The target was a 3-hydroxyacyl-CoA dehydrogenase from Aeromicrobium, possibly a single domain of it. Its binding site lay mainly on β-strands, where small alanine side chains sat among polar and charged ones.

Target sequence: MLTATALHLRPQPLEQDQIALPIPPAPPVLPVVVERGDSGELRQRAARFAQAVAEVLHGHRPARQLGPWLAADVYDQLLLHLRGRRAAPSRHRVRVASVHVEMIHRRAAEIAVRLVHGGRSTALALRLDLDRDAPHGPIWRCTALTWA

Starting 88-residue minibinder: MEELAREFIEEAKRLLRERGISAENEREFIEVLEEVIREFEKTGDREALRFLIVRLIVKLEERLTDEDVRELIEILRELRRRYLGREE

The predicted pose of the binder on its target:
């Protein structure tokens, strides 16, 4: 088991540049105050983050790319899931079909996601909490994650 | 777990009636809620209830119009506040 990095690309002679996994944009930092006129932007940012999480779950994105936005126990949960499945990346794309964001209070959000994978809907639930002590300033971290 | 699931269903019925949800939409909502609860009966924790709500939203979006789902989501948010927020 080689666990050096989140990128598990094996080298290919002439295709190595084309094999590099797409690096997602950093998940958006949710605003501290949500109840203003920019709630559409909040939902869009949550959707992009949820898409990235879904891609990790289906083997299309390395889990390490999300590490800065995941609480340690959630990151471990994802790693255990991926190891336990032992599956190749899914043949089907996964996409976020709907996102519902509820601010529990100014520093916590619950996110309900409908995913479409292989023509079927599946569910993803996220909890985000504001980490005010992060090295590069406040950042929302996913502190709970449930899927099926 | 069984007690919490029962309370959740009864409160859901009460809120649906308070909001004037049609009898047809109430039946769809409760049917889906009961189905999802049976799927998670063995877990019994609050994380299961959080996921239950998300599963319900997914199933409702497959059956109902966007407008009806939006109204039902507001009911789901009230249920979450009453059951998850009180225990926090």
């Amino acid at each position: 088991m080689l666990t050096a990095t989140a990128l598990h690309l094996r080298p290919q002679p002439l295709e190595q540049d084309q094999i590099a996994l797409p690096i997602p944009p950093a998940p958006p930092v949710l605003p501290v105050v949500v109840e203003r006129g920019d709630s559409g932007e909040l939902r869009q940012r949550a959707a992009r983050f949820a898409q990235a999480v879904a891609e990790v779950l289906h083997g299309h994105r390395p889990a390490r790319q999300l590490g800065p936005w995941l609480a340690a126990d959630v990151y471990d949960q994802l790693l255990l899931h991926l190891r336990g499945r032992r599956a190749a990346p899914s043949r089907h794309r996964v996409r976020v079909a709907s996102v519902h964001v509820e601010m529990i209070h100014r520093r916590a959000a619950e996110i309900a996601v409908r995913l479409v994978h292989g023509g079927r809907s599946t569910a993803l639930a996220l909890r985000l909490d504001l980490d005010r002590d992060a090295p590069h300033g406040p950042i929302w971290r996913c502190t709970a994650l449930t899927w099926a | 777990m069984e007690e919490l699931a029962r309370e959740f269903i009864e409160e859901a019925k009460r809120l649906l009636r308070e909001r004037g949800i049609s009898a047809e939409n109430e039946r769809e909502f409760i049917e889906v809620l009961e189905e999802v609860i049976r799927e998670f009966e063995k877990t019994g924790d609050r994380e299961a209830l959080r996921f239950l709500i998300v599963r319900l939203i997914v199933k409702l979006e497959e059956r109902l119009t966007d407008e009806d789902v939006r109204e039902l989501i507001e009911i789901l948010r009230e249920l979450r506040r009453r059951y998850l927020g009180r225990e926090e």

Helix 3 of the binder placed F51, V54 and V58 over a patch containing target A112, A123 and A125. Binder R50 formed a salt bridge with target E110, and E61 formed one with target R114. From helix 4, I73 met target H100, while R77 and R80 reached target E102.

All structures and effects described here were computed, with outcomes taken from an assessment of the predicted interface and none from experiment. Each design was compared with its parent, the best design up to that point.

E47→F weakened predicted binding. The glutamate, in a binder loop, had only grazed target A144 and T146, and with phenylalanine there the complex could not be modelled with confidence. A large hydrophobic ring may be poorly suited to this edge of the interface, although so faint a contact explains little.

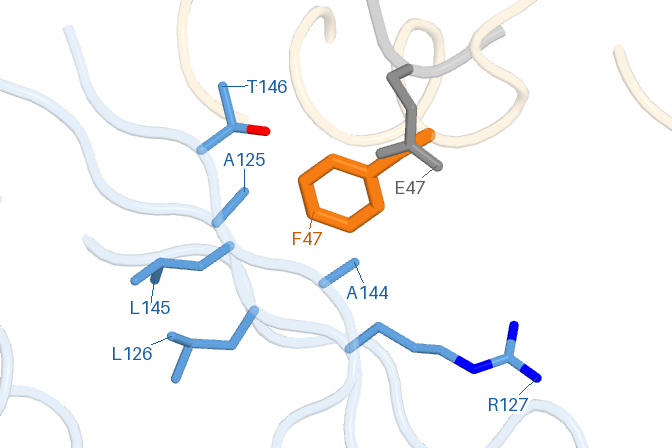
E47→F near target A144 and T146, with the old side chain in gray, the new one in orange and target residues in blue. These views use one predicted model apiece and draw its polar contacts as dashes; the description keeps to bonds found in a majority of the models.

E47→D/R77→M also underperformed in silico, and no reliable binding arrangement emerged. Aspartate kept the loop's charge on a shorter side chain, whereas methionine could not replace the hydrogen bond from binder R77 to the backbone of target V101. Either mutation could have been responsible, and the starting design remained the parent.

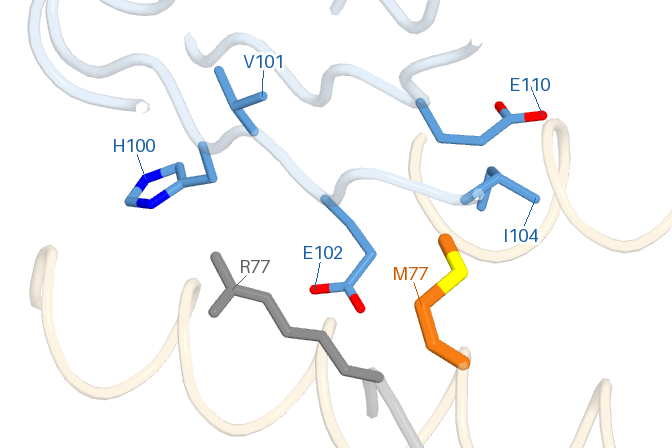
R77→M beside target H100, V101 and E102.

With V54→A, predicted binding was stronger. The valine in helix 3 had rested against target A112 and A125, and alanine retained only A112. Its neighbors gained, however: binder F51 reached target A125, I57 reached H100 and R50 lay against R127. The smaller side chain probably let the helix settle closer to the strands, outweighing lost contacts such as the salt bridge from binder R80 to target E102. This design became the parent.

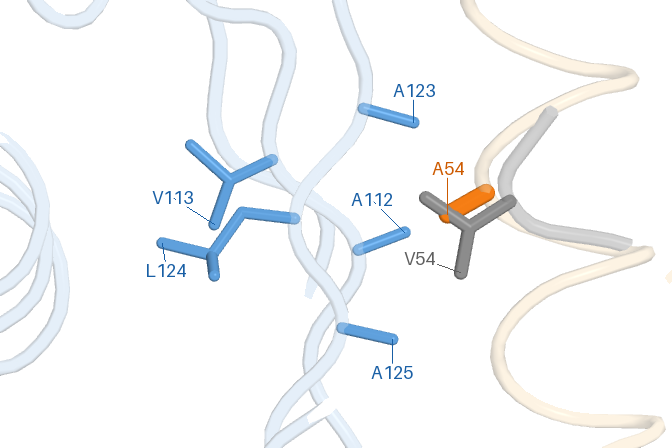
V54→A facing target A112, A123 and A125.

V58→Y/E87→D was computed to be highly unfavorable, leaving the binder's placement uncertain. V58 had fitted against target R114, S121 and A123, where a tyrosine may have been too bulky. E87, at the end of helix 4, had formed a hydrogen bond with target H105 and a salt bridge with R127, which the shorter aspartate might not reach. The two effects could not be separated.

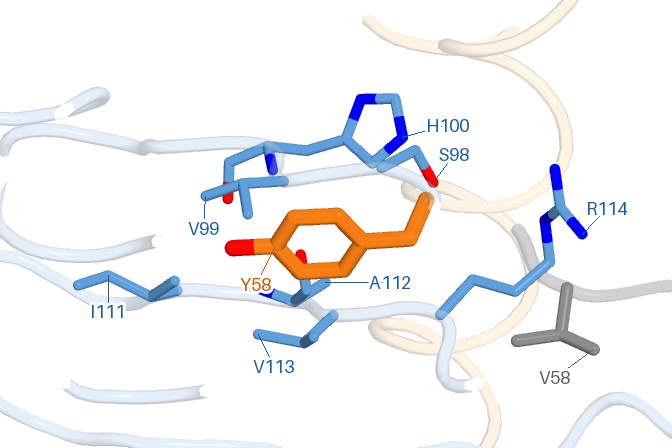
V58→Y near target A112, V113 and R114, with the variant overlaid on the parent's pose.

A48→P/R77→F/R80→Q outperformed the parent in silico. Proline gave the binder loop a contact with target T146 that alanine had lacked. In helix 4, F77 gave up the arginine's salt bridge to target E102 but spread across H100, V101 and E102, while Q80 lay against E110 without the former charge pairing. Binder R81 now touched E102, and R50 no longer rested on R127. Broader surface contact may have compensated for the lost salt bridges, though no single mutation could be credited. All three were carried forward.

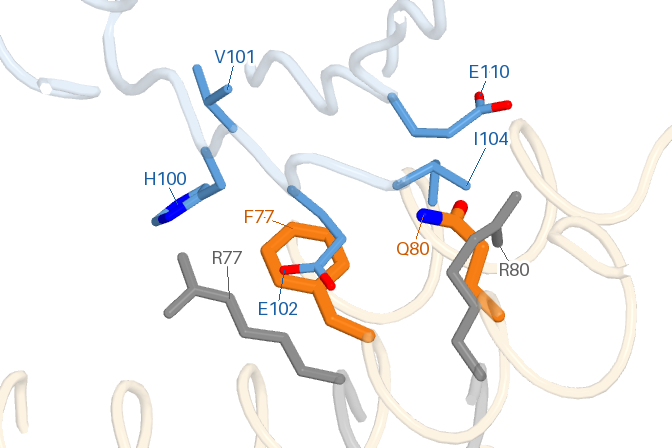
R77→F and R80→Q opposite target H100, V101, E102 and E110.

Predicted binding was much weaker after V58→L/E62→P/F77→G, and no dependable complex was obtained. Leucine added bulk against target R114, S121 and A123, and glycine removed the ring covering target H100, V101 and E102. E62 had only brushed target S121, but proline could have distorted helix 3, just as glycine could have loosened helix 4.

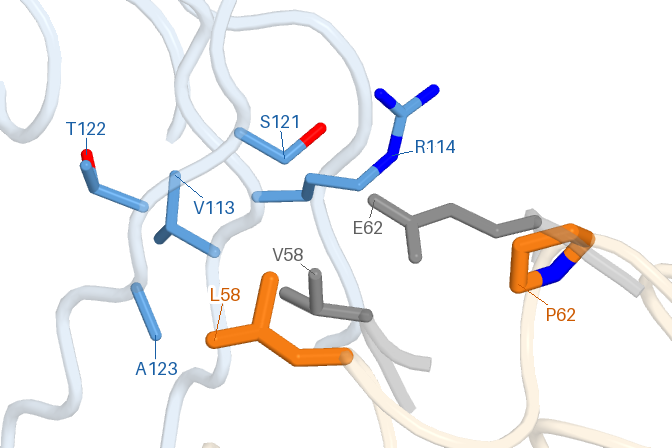
V58→L and E62→P near target R114, S121 and A123.

E62→Q left predicted binding essentially unchanged. Glutamine, like the glutamate before it, made only glancing contact with target S121, suggesting that the negative charge mattered little here. The parent was retained.

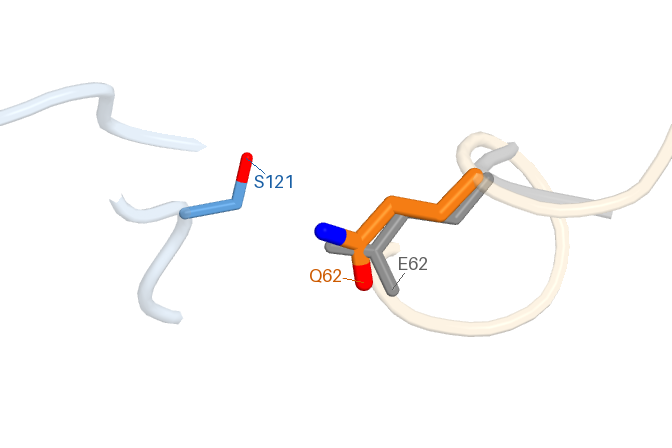
E62→Q next to target S121.

E28→Q/F51→L was computed to be favorable. Binder position 28, in helix 2, had no lasting contact with the target in either form. At position 51, leucine kept the contacts with target T146, W147 and A148 but relinquished A123 and A125, and binder E62 now formed a hydrogen bond with target S121. A smaller hydrophobic side chain may have seated helix 3 better. Its location made L51 the likelier cause, but it was not tested alone, and both mutations entered the new parent.

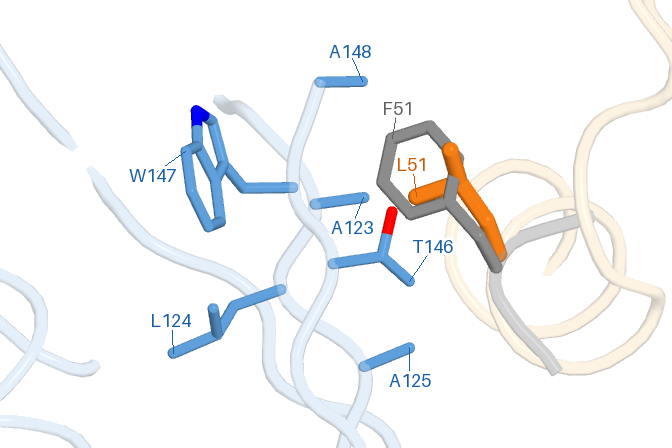
F51→L among target A123, A125, T146, W147 and A148.

E61→S underperformed by a wide margin in silico. From helix 3, the glutamate had formed hydrogen bonds with target S98 and H100 and a salt bridge with R114, whereas the short, neutral serine merely skimmed R114 and S121. The binder moved, separating P48 from target T146 and L51 from W147, and bringing its R46 near the similarly charged target R127. A new hydrogen bond from binder E47 to T146 did not compensate. This single mutation suggested that E61 anchored the helix through both its reach and its charge.

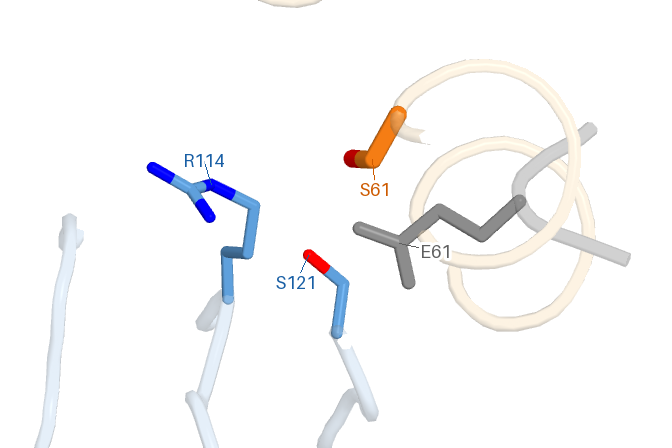
E61→S near target R114 and S121, with the parent overlaid on the variant's pose.

E67→P/I73→V/I75→V, all in helix 4, made predicted binding far weaker. Of these residues only I73 had touched the target, at H100, and the shorter valine lost that contact. Binder R50 also left target L126, although R81 gained I104. Positions 67 and 75 stayed clear of the target, so any effect of theirs presumably acted through the binder's own fold.

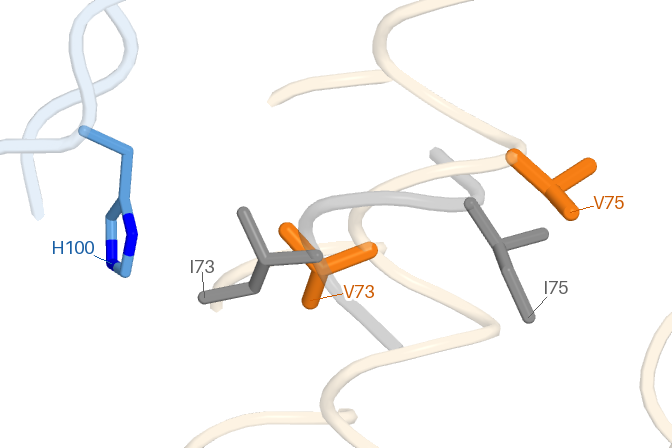
I73→V and I75→V, shown with target H100.

A54→S/R55→E/E61→Y proved strongly unfavorable in the computation, which gave no trustworthy placement for the binder. Serine put a hydroxyl against the nonpolar target A112, and glutamate reversed the charge of a side chain that had touched target A148. Tyrosine removed the carboxylate that had engaged target S98, H100 and R114. Given the result for E61→S, that loss may have been sufficient, though the other mutations could have contributed.

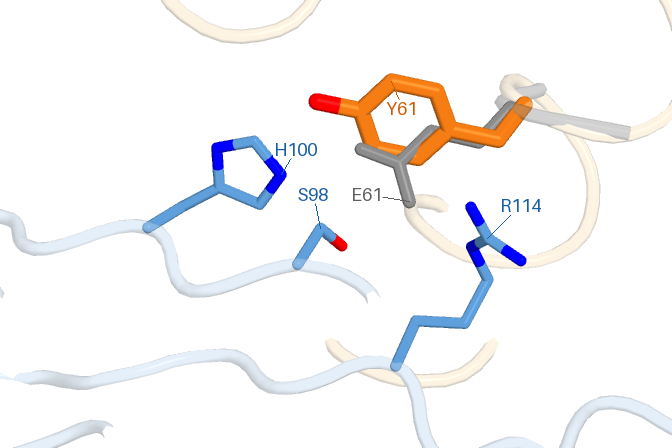
E61→Y beside target S98, H100 and R114, with the variant overlaid on the parent's pose.

E62→I/F77→Y fell far below the parent in silico. Isoleucine could not keep the hydrogen bond to target S121 and lost touch with the target. Tyrosine still met target H100 and E102 but no longer V101. The binder was displaced, taking L51 away from target A148 and Q80 from E110. The added hydroxyl may have fitted poorly, but the loss of a polar residue at position 62 was an equally possible cause.

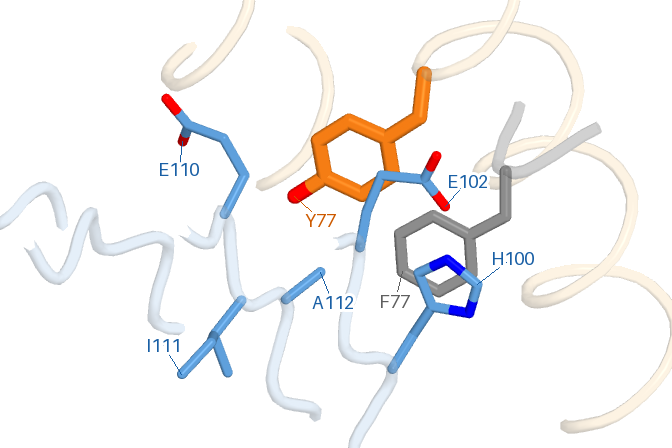
F77→Y near target H100 and E102, with the parent overlaid on the variant's pose.

For R81→Y/L84→I, the computed effect was neutral. Tyrosine exchanged the arginine's salt bridge to target E102 for contact with I104. Isoleucine rested on target E110, where leucine had only lightly touched E110 and R127. These gains and losses in helix 4 may have cancelled, and neither mutation was kept.

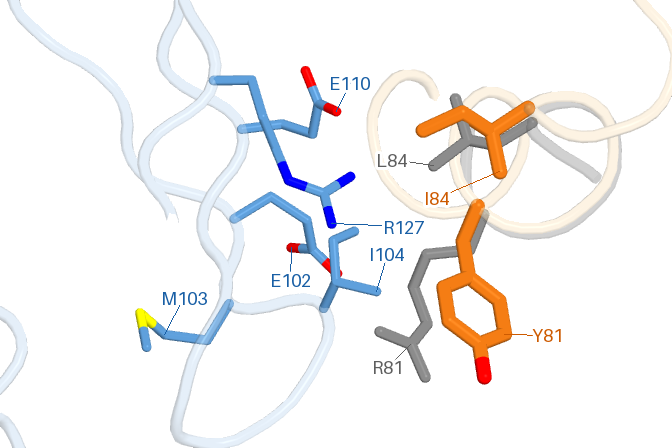
R81→Y and L84→I near target E102, I104, E110 and R127.

I53→V made no appreciable difference to predicted binding and was not adopted. Although position 53 lay in helix 3, neither side chain engaged the target, and the binder apparently tolerated the slightly smaller residue.

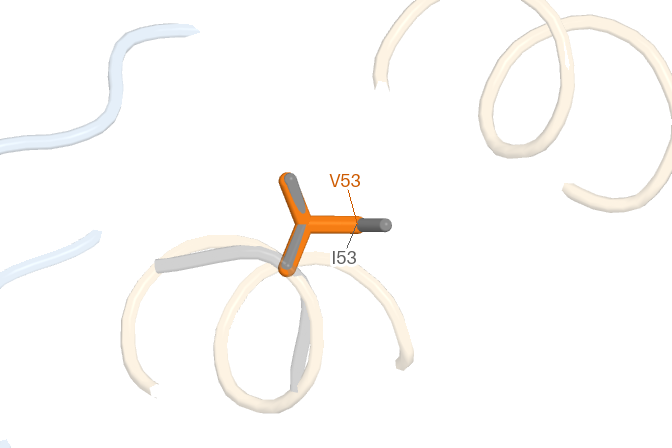
I53→V, with no target residue close enough to be drawn.

F40→Y performed about as well as the parent in silico. This helix 2 position was away from the interface before and after, so the added hydroxyl had no target partner. The parent again stood.

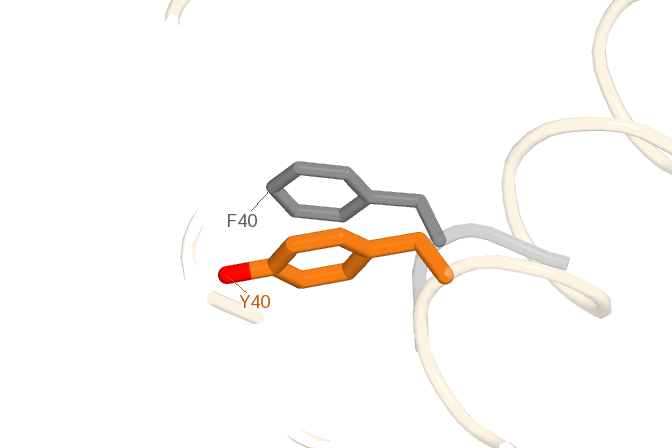
F40→Y, with no target residue nearby to display.

I57→S/F77→Y/L84→F was computed to be very unfavorable, and the complex was no longer confidently predicted. Binder I57 and F77 had both lain against target H100, so shrinking one and adding a hydroxyl to the other may have undermined that shared contact. Phenylalanine also added bulk near target E110 and R127. Tyrosine at position 77 again accompanied a large decline, but again was not the only mutation.

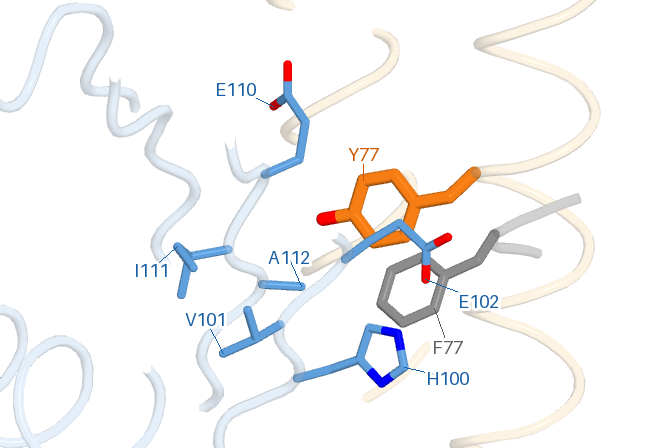
F77→Y alongside target H100, V101 and E102.

With I73→A/F77→L, predicted binding was markedly weaker. Alanine still touched target H100, and leucine met H100 and E102 but lost V101. Binder R81 gained target I104, while R50 lost L126 and E62 lost its hydrogen bond to S121. The two smaller side chains probably covered the surface around H100 less fully, and the parent was kept.

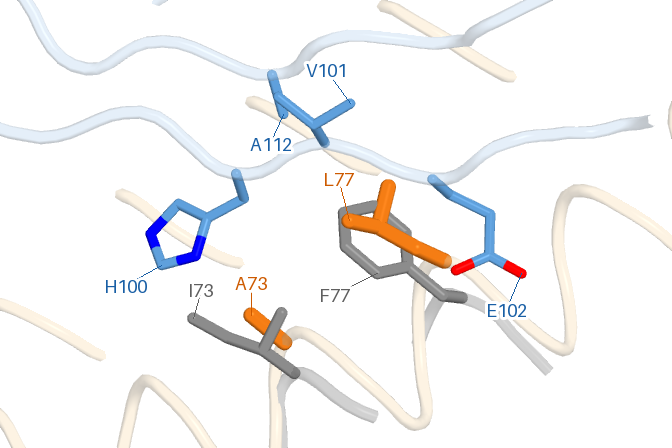
F77→L and I73→A around target H100, V101 and E102.

The best design overall therefore carried E28→Q/A48→P/F51→L/V54→A/R77→F/R80→Q. It far outperformed the starting design in silico, and its interface was predicted with confidence.

Final sequence: MEELAREFIEEAKRLLRERGISAENERQFIEVLEEVIREFEKTGDREPLRLLIARLIVKLEERLTDEDVRELIEILFELQRRYLGREE

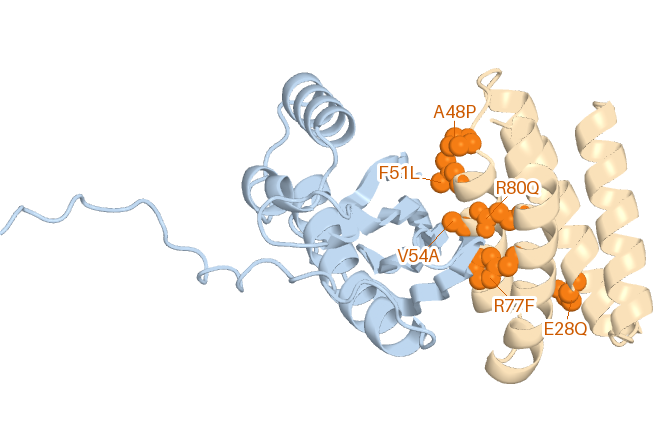
The final complex, with the target in pale blue, the binder in pale orange and side chains that differ from the start as orange spheres.

Taken together, the predictions favored a helix lying close to the target's strands on modest nonpolar side chains: alanine at binder position 54 over target A112, leucine at 51 against T146, W147 and A148, and valine at 58 beside R114, S121 and A123. They also favored glutamate at 61, paired with target S98, H100 and R114, and hydrophobic cover for target H100 from binder I57, I73 and F77. Binder R50 kept its salt bridge to target E110, but was never varied. At the margins, the preferred design had P48 on target T146 and Q80 on E110, while either glutamate or glutamine served at 62.

The clearest changes to avoid, on the evidence of single mutations, were losing the carboxylate at position 61, placing phenylalanine at 47 and keeping the bulkier valine at 54. Less certainly, because they were tested only in combinations, the predictions disfavored enlarging V58, shortening I57 or I73, replacing F77 with tyrosine or a smaller residue, and introducing proline or glycine into the binding helices.